The starting design was an antibody Fv directed at a bacterial HMA domain-containing protein.

Target sequence: MEKITVKIEGMMCGMCEAHINDVIRRIYPKAKKLVVSRKRNEAAFVSDEPVDEETLRKSIAETGYTFVSYASEPYEKKGLFG

Starting design: VH: QVQLVQSGAEVKKPGASVKVSCRASGYTFTDHDISWVRQAPGQGLEWMGWIFARDDDTDYSQKLQGRVTMTTDTSTNTVYMELRTLQSDDTAVYYCARGPFLGPGAKPEYYEFVWGQGTTVTVSS VL: DVVMTQSPLSLPVTLGQPASISCRSSQSLSSSYGLYAFNWFQQGPGQSPRRLIYKVSNRDSGVPDRFSGSGSGTDFTLKISRVEAEDVGVYYCMQSLNGAWTFGGGTKVEIK

Structure prediction before any mutation:
């Protein structure tokens, strides 16, 4: 599994977070532990499936929020954030 | 019409708590944050925090972190703000306010910035 | 955190004359879509605040066209082209970047 972290600017309200959540869920419906946070300027999730940075970048850019950066790292720790 | 109607004035002693309600109408309650803003006599506006009614996520000002709690009741479209361990300098008018959503797909009804009528809280011995 | 610095704090004006209020933020308020998290509010005596201007320069519904907003980055201005008696009150700038609100200290407009 991979943990994906995307840094996003321009989220000023709860509906902004919900919109990004819906975009990511539409692309990766099996994404686990999806959290979108205006406080941290980020969206993070865990995926069993390959994640394409370009697809995420394009989809987030189309929403009107600013895609800043992308990171992917291995994720295997059971019991860490369930 | 978007409306925010707040509970009535409160008089409290130092060390007590106050819980102010804000009943929302005229919009989809779970689509918007509600913020609380207070104003001490003769002073400016001070933001206290927001709550997002969809999931009850909150953010509180650093000054009030640990003393303030915001909750919702989606069955009555009501937000509550509780301020604990009151001191005399908590004497203020407390407003709830709904800020806009201006992002992609925003509807005209989301543009409005609406304030409640204010609730006077007086903290005195 | 963002600090909003308003000037002047008190603004006595003559009816029919222009007024200008400045607000400076400690960090830039621009977004890549040109949407600014910058607003102006008016508060009459004994009243709740109301928004006058959103996204730097857009007048809210029912706001007379004698009110105009301008600015970019860190420097913002509210202008009243001809002050009327109903314009008495305190004016606040406000930023909402990242969802937390910060108000300026206020500018009290009064007729001299």
């Amino acid at each position: 599994m991979e943990k994906i972290t995307v840094k996003i600017e321009g989220m000023m309200c709860g509906m902004c977070e919900a919109h990004i959540n819906d975009v990511i869920r539409r692309i990766y419906p099996k994404a686990k532990k999806l959290v979108v946070s205006r406080k941290r300027n980020e969206a993070a999730f865990v995926s069993d499936e390959p994640v394409d940075e370009e697809t995420l970048r394009k989809s987030i850019a189309e929403t009107g929020y600013t895609f800043v950066s992308y990171a992917s790292e291995p994720y295997e720790k059971k019991g860490l954030f369930g | 019409q978007v409306q925010l109607v707040q509970s009535g004035a409160e008089v409290k002693k130092p060390g007590a708590s106050v819980k102010v309600s804000c009943r929302a109408s005229g919009y989809t309650f779970t689509d918007h944050d509600i913020s609380w803003v207070r104003q001490a006599p003769g002073q400016g506006l001070e933001w206290m925090g927001w709550i997002f009614a969809r999931d009850d996520d909150t953010d509180y000002s650093q000054k009030l972190q640990g003393r303030v709690t915001m909750t919702t009741d989606t069955s009555t479209n009501t937000v509550y703000m509780e301020l604990r361990t009151l001191q005399s300098d908590d004497t203020a008018v407390y407003y709830c306010a709904r800020g806009p959503f201006l992002g992609p797909g925003a509807k005209p009804e989301y543009y409005e910035f609406v304030w409640g009528q204010g609730t006077t809280v007086t903290v005195s011995s | 955190d963002v600090v909003m610095t308003q000037s002047p704090l008190s603004l006595p004006v003559t009816l029919g004359q222009p007024a200008s209020i400045s607000c400076r933020s400690s960090q830039s308020l621009s977004s890549s879509y040109g949407l600014y998290a910058f607003n102006w509010f008016q508060q009459g005596p004994g009243q709740s605040p109301r928004r006058l201007i959103y996204k730097v320069s857009n007048r809210d519904s029912g706001v007379p066209d004698r009110f105009s907003g301008s600015g970019s980055g860190t420097d913002f201005t509210l202008k009243i082209s001809r002050v009327e008696a109903e314009d008495v009150g305190v004016y606040y700038c406000m930023q909402s970047l990242n969802g937390a609100w910060t108000f300026g200290g206020g500018t009290k407009v009064e007729i001299k």

All structures and binding changes described here are computational predictions, not experimental observations. Numbering is sequential along each chain, and VH or VL marks the antibody's residues.

VH formed the starting interface. VH D31, F52 and F101 gathered around target M15, while VH P104 lay against target T63, G64 and Y65. VH D33, W50 and residues 57 to 59 met the target's basic pair, R38 and K39. Each variant was compared with its parent, the best design up to that point.

## Variant 1

The changes were VH D33->P / VH F52->M / VL G34->S. VH D33 had a salt bridge to target R38 and a hydrogen bond to the target G14 backbone, and VH F52 touched target G14 and M15. VL G34 had no consistent contact.

Predicted affinity decreased sharply, and the complex could not be placed reliably. Proline can make neither of the aspartate's bonds, a plausible cause, though the other changes may have contributed.

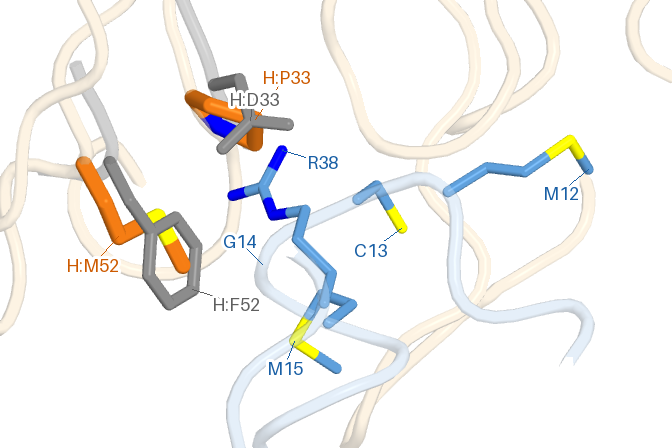
VH D33->P / VH F52->M overlaid on the parent's pose near target G14, M15 and R38, with old side chains gray, new ones orange and target residues blue. In every panel, a dashed line is a polar contact in that particular model; a bond that most other predictions lack is treated as absent in the text.

## Variant 2

VH D59->I / VL S32->N replaced an aspartate resting against target K39 and a serine that grazed target T66.

The variant underperformed in silico and gave no dependable binding geometry. Isoleucine may have been a poor neighbour for the lysine's positive charge.

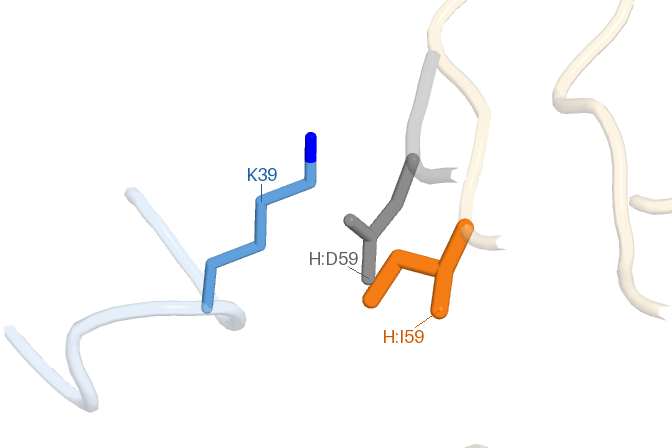
VH D59->I beside target K39.

## Variant 3

This variant carried VH D57->E / VL G99->S. VH D57 formed a salt bridge with target K39 but sat near the like-charged target E17. VL G99 brushed target M12 and R38.

The pair was predicted to be harmless, without benefit, and the parent stayed. The serine settled against target M12, while the glutamate lost the bridge and remained near target E17. A gain and a loss may have cancelled.

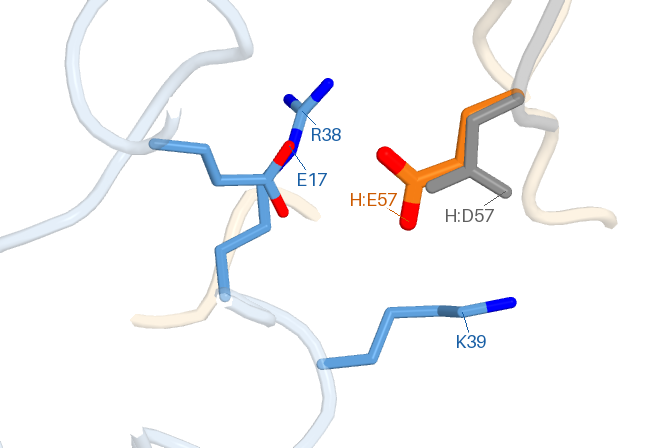
VH D57->E among target E17, R38 and K39.

## Variant 4

The lone change, VH F113->D, replaced a CDR-H3 residue with no stable target contact.

It was predicted to be very harmful, leaving no reliable pose. Target contacts do not explain this. The ring may have supported the loop or the pairing of VH with VL, roles a charged side chain would fill poorly.

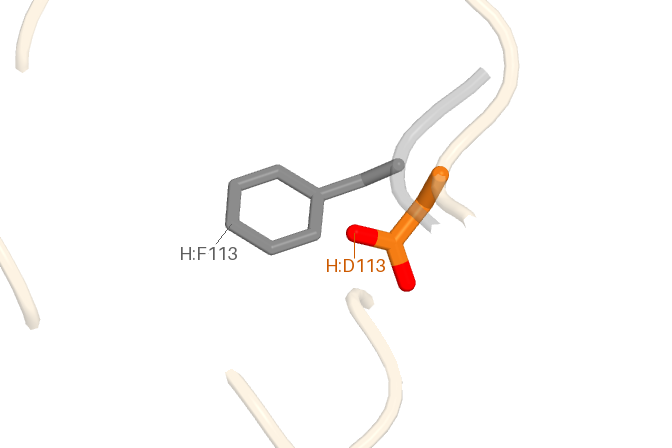
VH F113->D overlaid on the parent's pose, with no target residue near enough to show.

## Variant 5

VH W50->K / VH T58->Y / VH D59->E altered three CDR-H2 residues. All touched target K39, the threonine through a backbone hydrogen bond, and the tryptophan also lay against target R38.

Predicted affinity decreased greatly, and the binding arrangement was uncertain. A lysine facing two basic residues suggests repulsion, although that change was not tested alone.

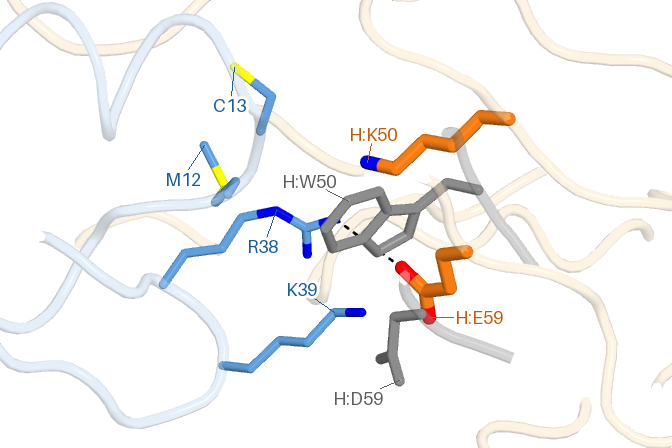
VH W50->K / VH D59->E near target R38 and K39.

## Variant 6

VH F52->N / VH F101->G removed two aromatic rings. The first had touched target G14 and M15, the second target C13, M15 and C16.

The combination was predicted to be harmful, and no trustworthy pose emerged. A polar amide and a glycine probably left too little hydrophobic surface around target M15.

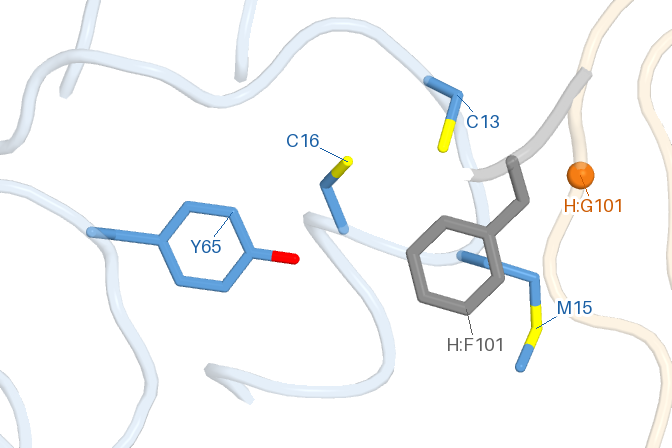
VH F101->G overlaid on the parent's pose near target C13, M15 and C16.

## Variant 7

VH D55->Y changed a CDR-H2 aspartate that had no persistent contact with the target.

Predicted affinity increased, and this variant became the parent. The tyrosine rested on target A18, whose small side chain leaves room for a ring on the helix surface. Removing a negative charge near target E17 may also have helped.

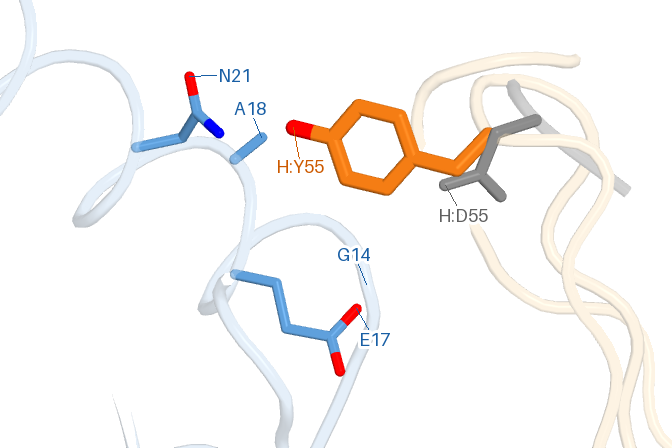
VH D55->Y beside target E17, A18 and N21.

## Variant 8

The changes were VH R54->F / VH Y55->H / VH F101->Y. In the parent, the arginine touched target M15 and A18, the tyrosine target A18, and the phenylalanine target C13, M15 and C16.

This variant underperformed in silico. VH F54 and H55 made no lasting contact, whereas VH Y101 kept the old ring's partners. VH P104 traded target G64 and Y65 for target H19, and VL gained contacts with target G10 and T63. Losing the hold around target A18 was the likeliest cost.

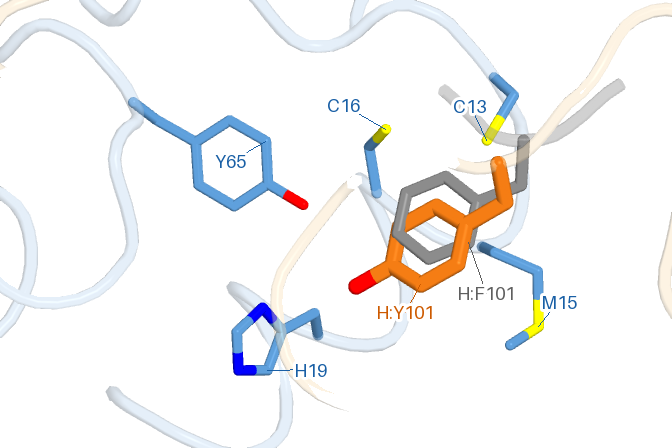
VH F101->Y near target C13, M15, C16 and H19.

## Variant 9

This variant combined VH W50->Y / VH D57->E / VL Y33->Q. VH W50 lay against target R38 and K39, and VH D57 was near target E17. VL Y33 touched target G10, G64 and Y65, hydrogen-bonding to the backbone of the latter two.

It outperformed the parent in silico, and all three changes were carried forward. Target R38 now had a hydrogen bond and packing from VH Y50, plus a salt bridge from VH E57, which was still near target E17. VL Q33 kept only target G10, but VH Y55 reached target E17 and VL G99 formed a backbone hydrogen bond with target M12. Better polar pairing with the arginine plausibly outweighed the losses.

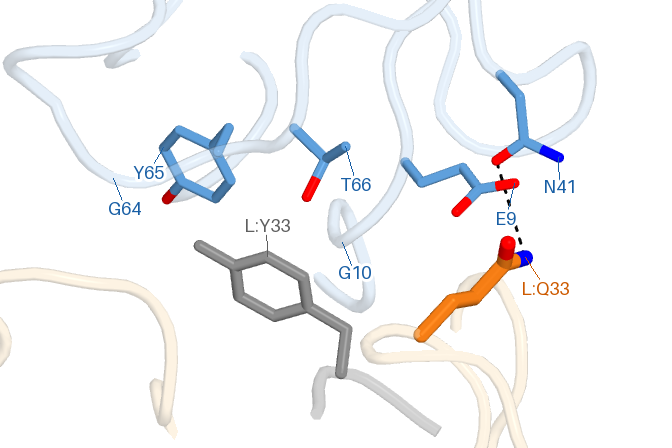
VL Y33->Q near target G10, G64 and Y65.

## Variant 10

VH P104->S / VL N98->R replaced a proline lying on target T63, G64 and Y65 and an asparagine touching target R38.

Predicted affinity decreased. The serine lost the proline's contacts, and the arginine only skimmed the area around target M12, R38 and K39, although VH L102 gained contact with target M12. Lost packing and charge repulsion were both possible causes.

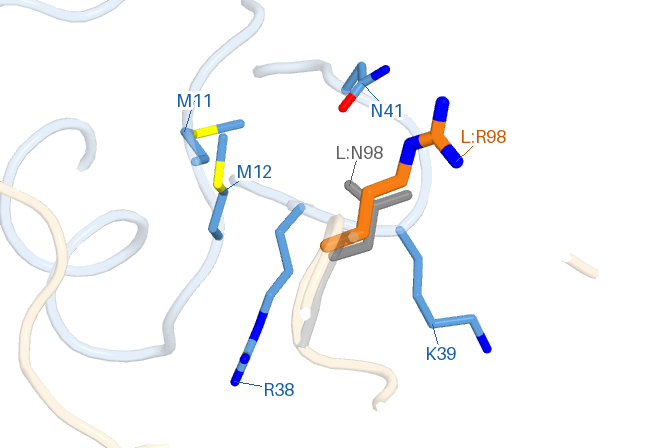
VL N98->R near target M12, R38 and K39.

## Variant 11

VL N98->D put an acid in place of the same asparagine against target R38.

Predicted affinity was essentially unchanged, so the parent was retained. The aspartate made only glancing contact with target M11, M12 and R38. No salt bridge formed, which may be why the complementary charge brought no gain.

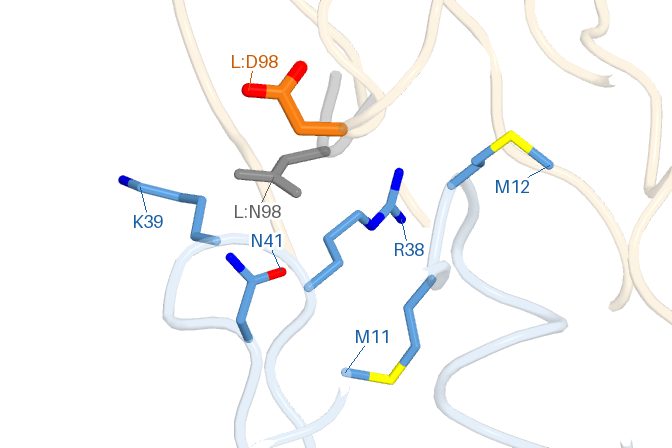
VL N98->D near target M11, M12 and R38.

## Variant 12

The changes were VH Y55->R / VH F101->V / VH P104->G. The tyrosine had covered target E17 and A18, the phenylalanine target C13, M15, C16 and H19, and the proline target T63 to Y65.

Together they were predicted to be strongly harmful. VH R55 only grazed the helix, and VH R54 lost target A18. VH V101 kept target C13 and M15, and VH G104 made a backbone hydrogen bond to target T63. Weaker helix packing and a more flexible CDR-H3 may have outweighed new contacts elsewhere, but no change was isolated.

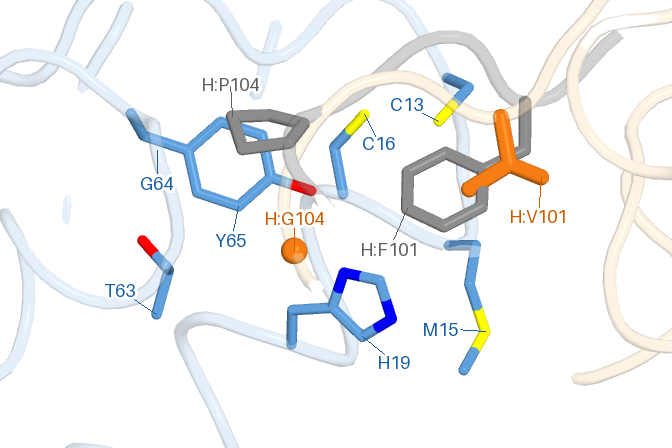
VH F101->V / VH P104->G near target C13, M15, T63 and Y65.

## Variant 13

VH D59->E lengthened an acid that lay against target K39 and formed a salt bridge with it.

The change was predicted to be harmless but offered no advantage and was not kept. The glutamate scarcely reached the lysine, so a nearby negative charge may have mattered more than the exact bridge.

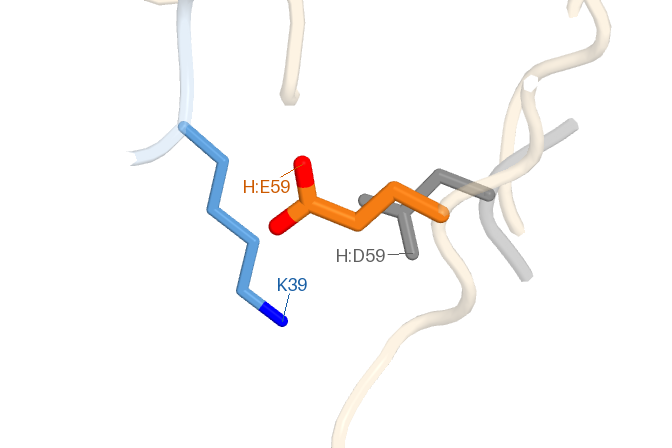
VH D59->E beside target K39.

## Variant 14

VH R54->N / VH Y55->D replaced two residues touching target A18, the tyrosine also meeting target E17.

Predicted affinity decreased steeply. Neither new residue held a contact. Despite some gains elsewhere, VH D31 lost target M15 and VL G99 lost its bond to target M12. Short polar side chains probably left the helix uncovered, and the more negative loop may have repelled target E17.

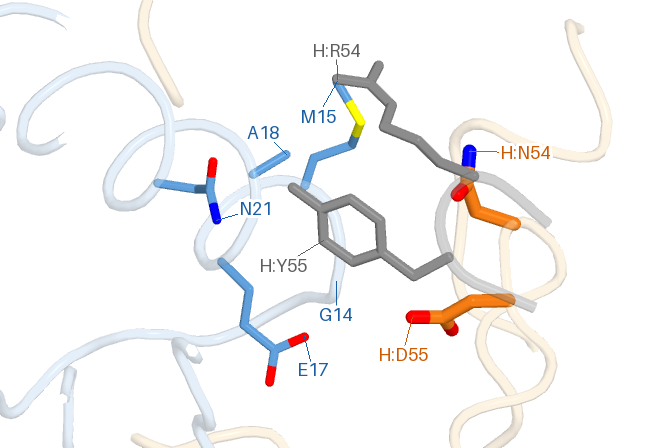
VH R54->N / VH Y55->D near target M15, E17 and A18.

## Variant 15

This variant carried VH R54->Y / VH F101->L / VL G99->M. VH R54 touched target A18, VH F101 touched target C13, M15, C16 and H19, and VL G99 shared a backbone hydrogen bond with target M12.

It underperformed in silico by a wide margin. The tyrosine kept target A18, and the leucine kept target C13 and M15. The methionine lay against target M12, R38 and K39 without the backbone bond. Its bulk may have disturbed the polar network there, though the contacts do not settle the cause.

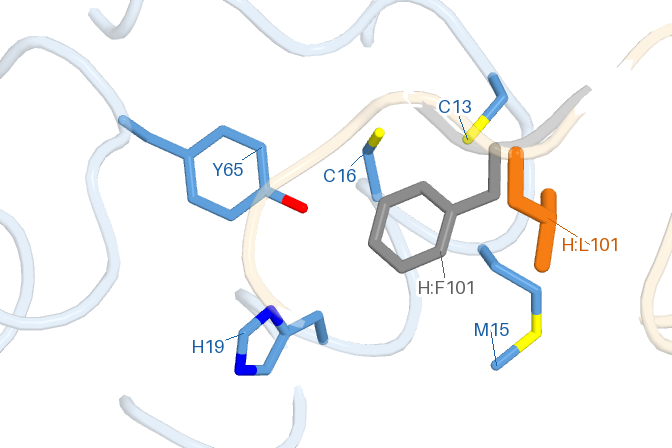
VH F101->L near target C13, M15, C16 and H19.

## Variant 16

The changes were VH F52->N / VH F101->D / VL Q33->Y. VH F52 rested on target G14, VH F101 on target C13, M15, C16 and H19, and VL Q33 on target G10.

The set was predicted to be very harmful. The asparagine only brushed target G14 and R38, and the aspartate kept just target C13. VL Y33 touched target G10 without recovering its earlier hydrogen bonds, and VH Y110 reached target M15. Polar replacements for both phenylalanines probably suited this nonpolar patch poorly.

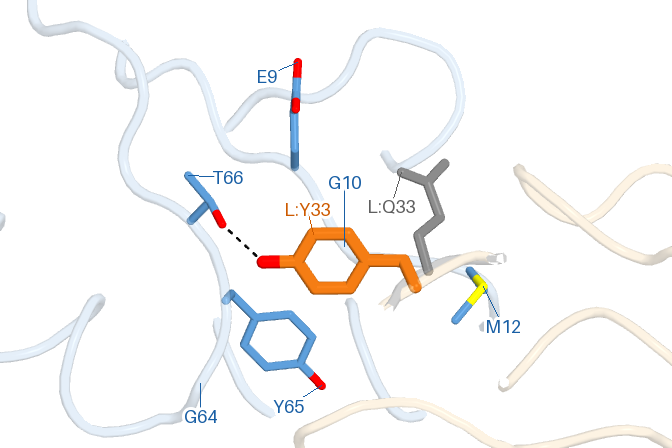
VL Q33->Y near target G10, G64 and Y65, with the parent overlaid on the variant's pose.

## Variant 17

VH G99->S / VH F101->V altered two CDR-H3 residues. The glycine had no regular target contact, while the phenylalanine touched target C13, M15, C16 and H19.

The pair was predicted to be helpful and was carried forward. The serine made no stable contact, the valine kept only target C13 and M15, and VH P104 lost target Y65, so contacts do not account for the gain. The pair may have favoured a better loop shape. Valine had also appeared in the much poorer variant 12, and neither change can take sole credit.

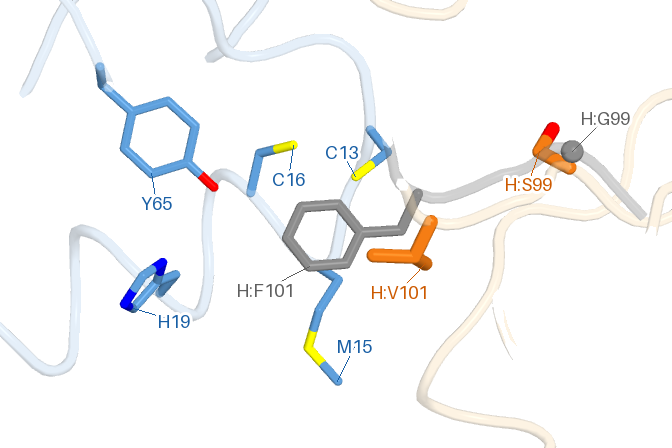
VH G99->S / VH F101->V with target C13, M15, C16 and H19.

## Variant 18

This variant combined VH D33->P / VL Q33->Y / VL N58->T. VH D33 still bonded to target R38 and the target G14 backbone, while neither VL residue had a consistent contact in this parent.

Predicted affinity decreased drastically, and the complex could not be modelled with confidence. The proline was shared with variant 1, which points to the loss of the aspartate's bonds without proving it.

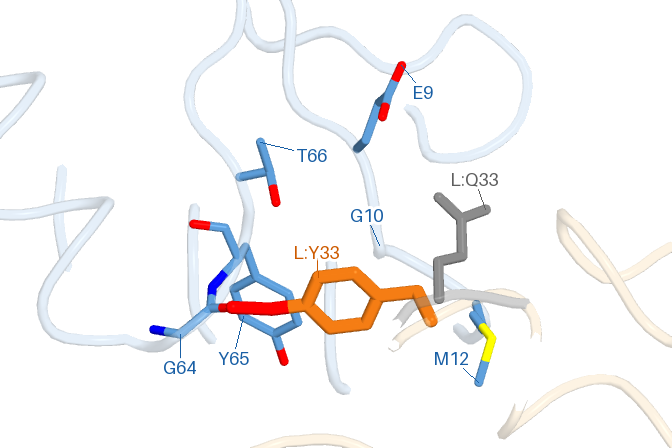
VL Q33->Y with target G10, G64 and Y65.

## The resulting design

Variant 17 was the best overall and far outperformed the starting design in silico, with a moderately confident predicted interface. It carried VH W50->Y / VH D55->Y / VH D57->E / VH G99->S / VH F101->V / VL Y33->Q.

Final design: VH: QVQLVQSGAEVKKPGASVKVSCRASGYTFTDHDISWVRQAPGQGLEWMGYIFARYDETDYSQKLQGRVTMTTDTSTNTVYMELRTLQSDDTAVYYCARSPVLGPGAKPEYYEFVWGQGTTVTVSS VL: DVVMTQSPLSLPVTLGQPASISCRSSQSLSSSQGLYAFNWFQQGPGQSPRRLIYKVSNRDSGVPDRFSGSGSGTDFTLKISRVEAEDVGVYYCMQSLNGAWTFGGGTKVEIK

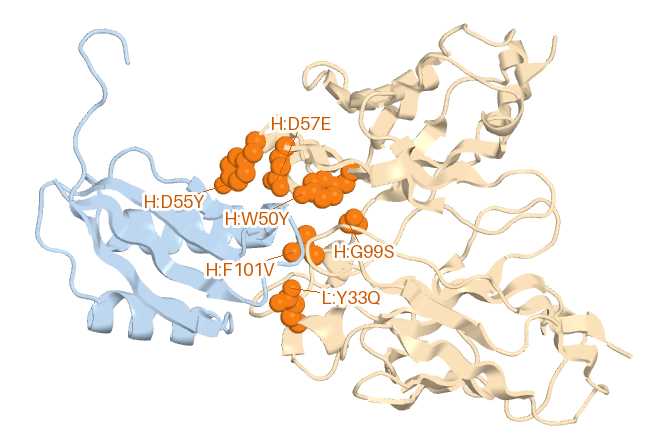
The whole final complex, with the target pale blue, the binder pale orange and side chains that differ from the start as orange spheres.

## What the target wants

The predictions favoured acidic and hydrogen-bonding partners for target R38 and K39. VH D33, Y50 and E57 surrounded the arginine, with VH D33 also bonding to the target G14 backbone. VH 59 faced the lysine and accepted either acid. Nearby, VL 98 tolerated asparagine or aspartate, and a small residue seemed to suit VL 99, where glycine bonded to the target M12 backbone.

They also favoured nonpolar cover from target C13 to A18. Tyrosine at VH 55 was the only change predicted to help in isolation, and it sat alongside VH R54 and F52. VH 101 appeared to need a hydrophobic side chain on target C13 and M15, though not necessarily a ring, since valine served when paired with VH S99.

The clearest thing to avoid was aspartate at VH 113, despite that position's lack of target contact. The other warnings came from combined changes and were less certain: proline at VH 33, new positive charges facing target R38 and K39, bulk at VL 99, removal of VH P104, and short polar residues at VH 52, 54, 55 or 101.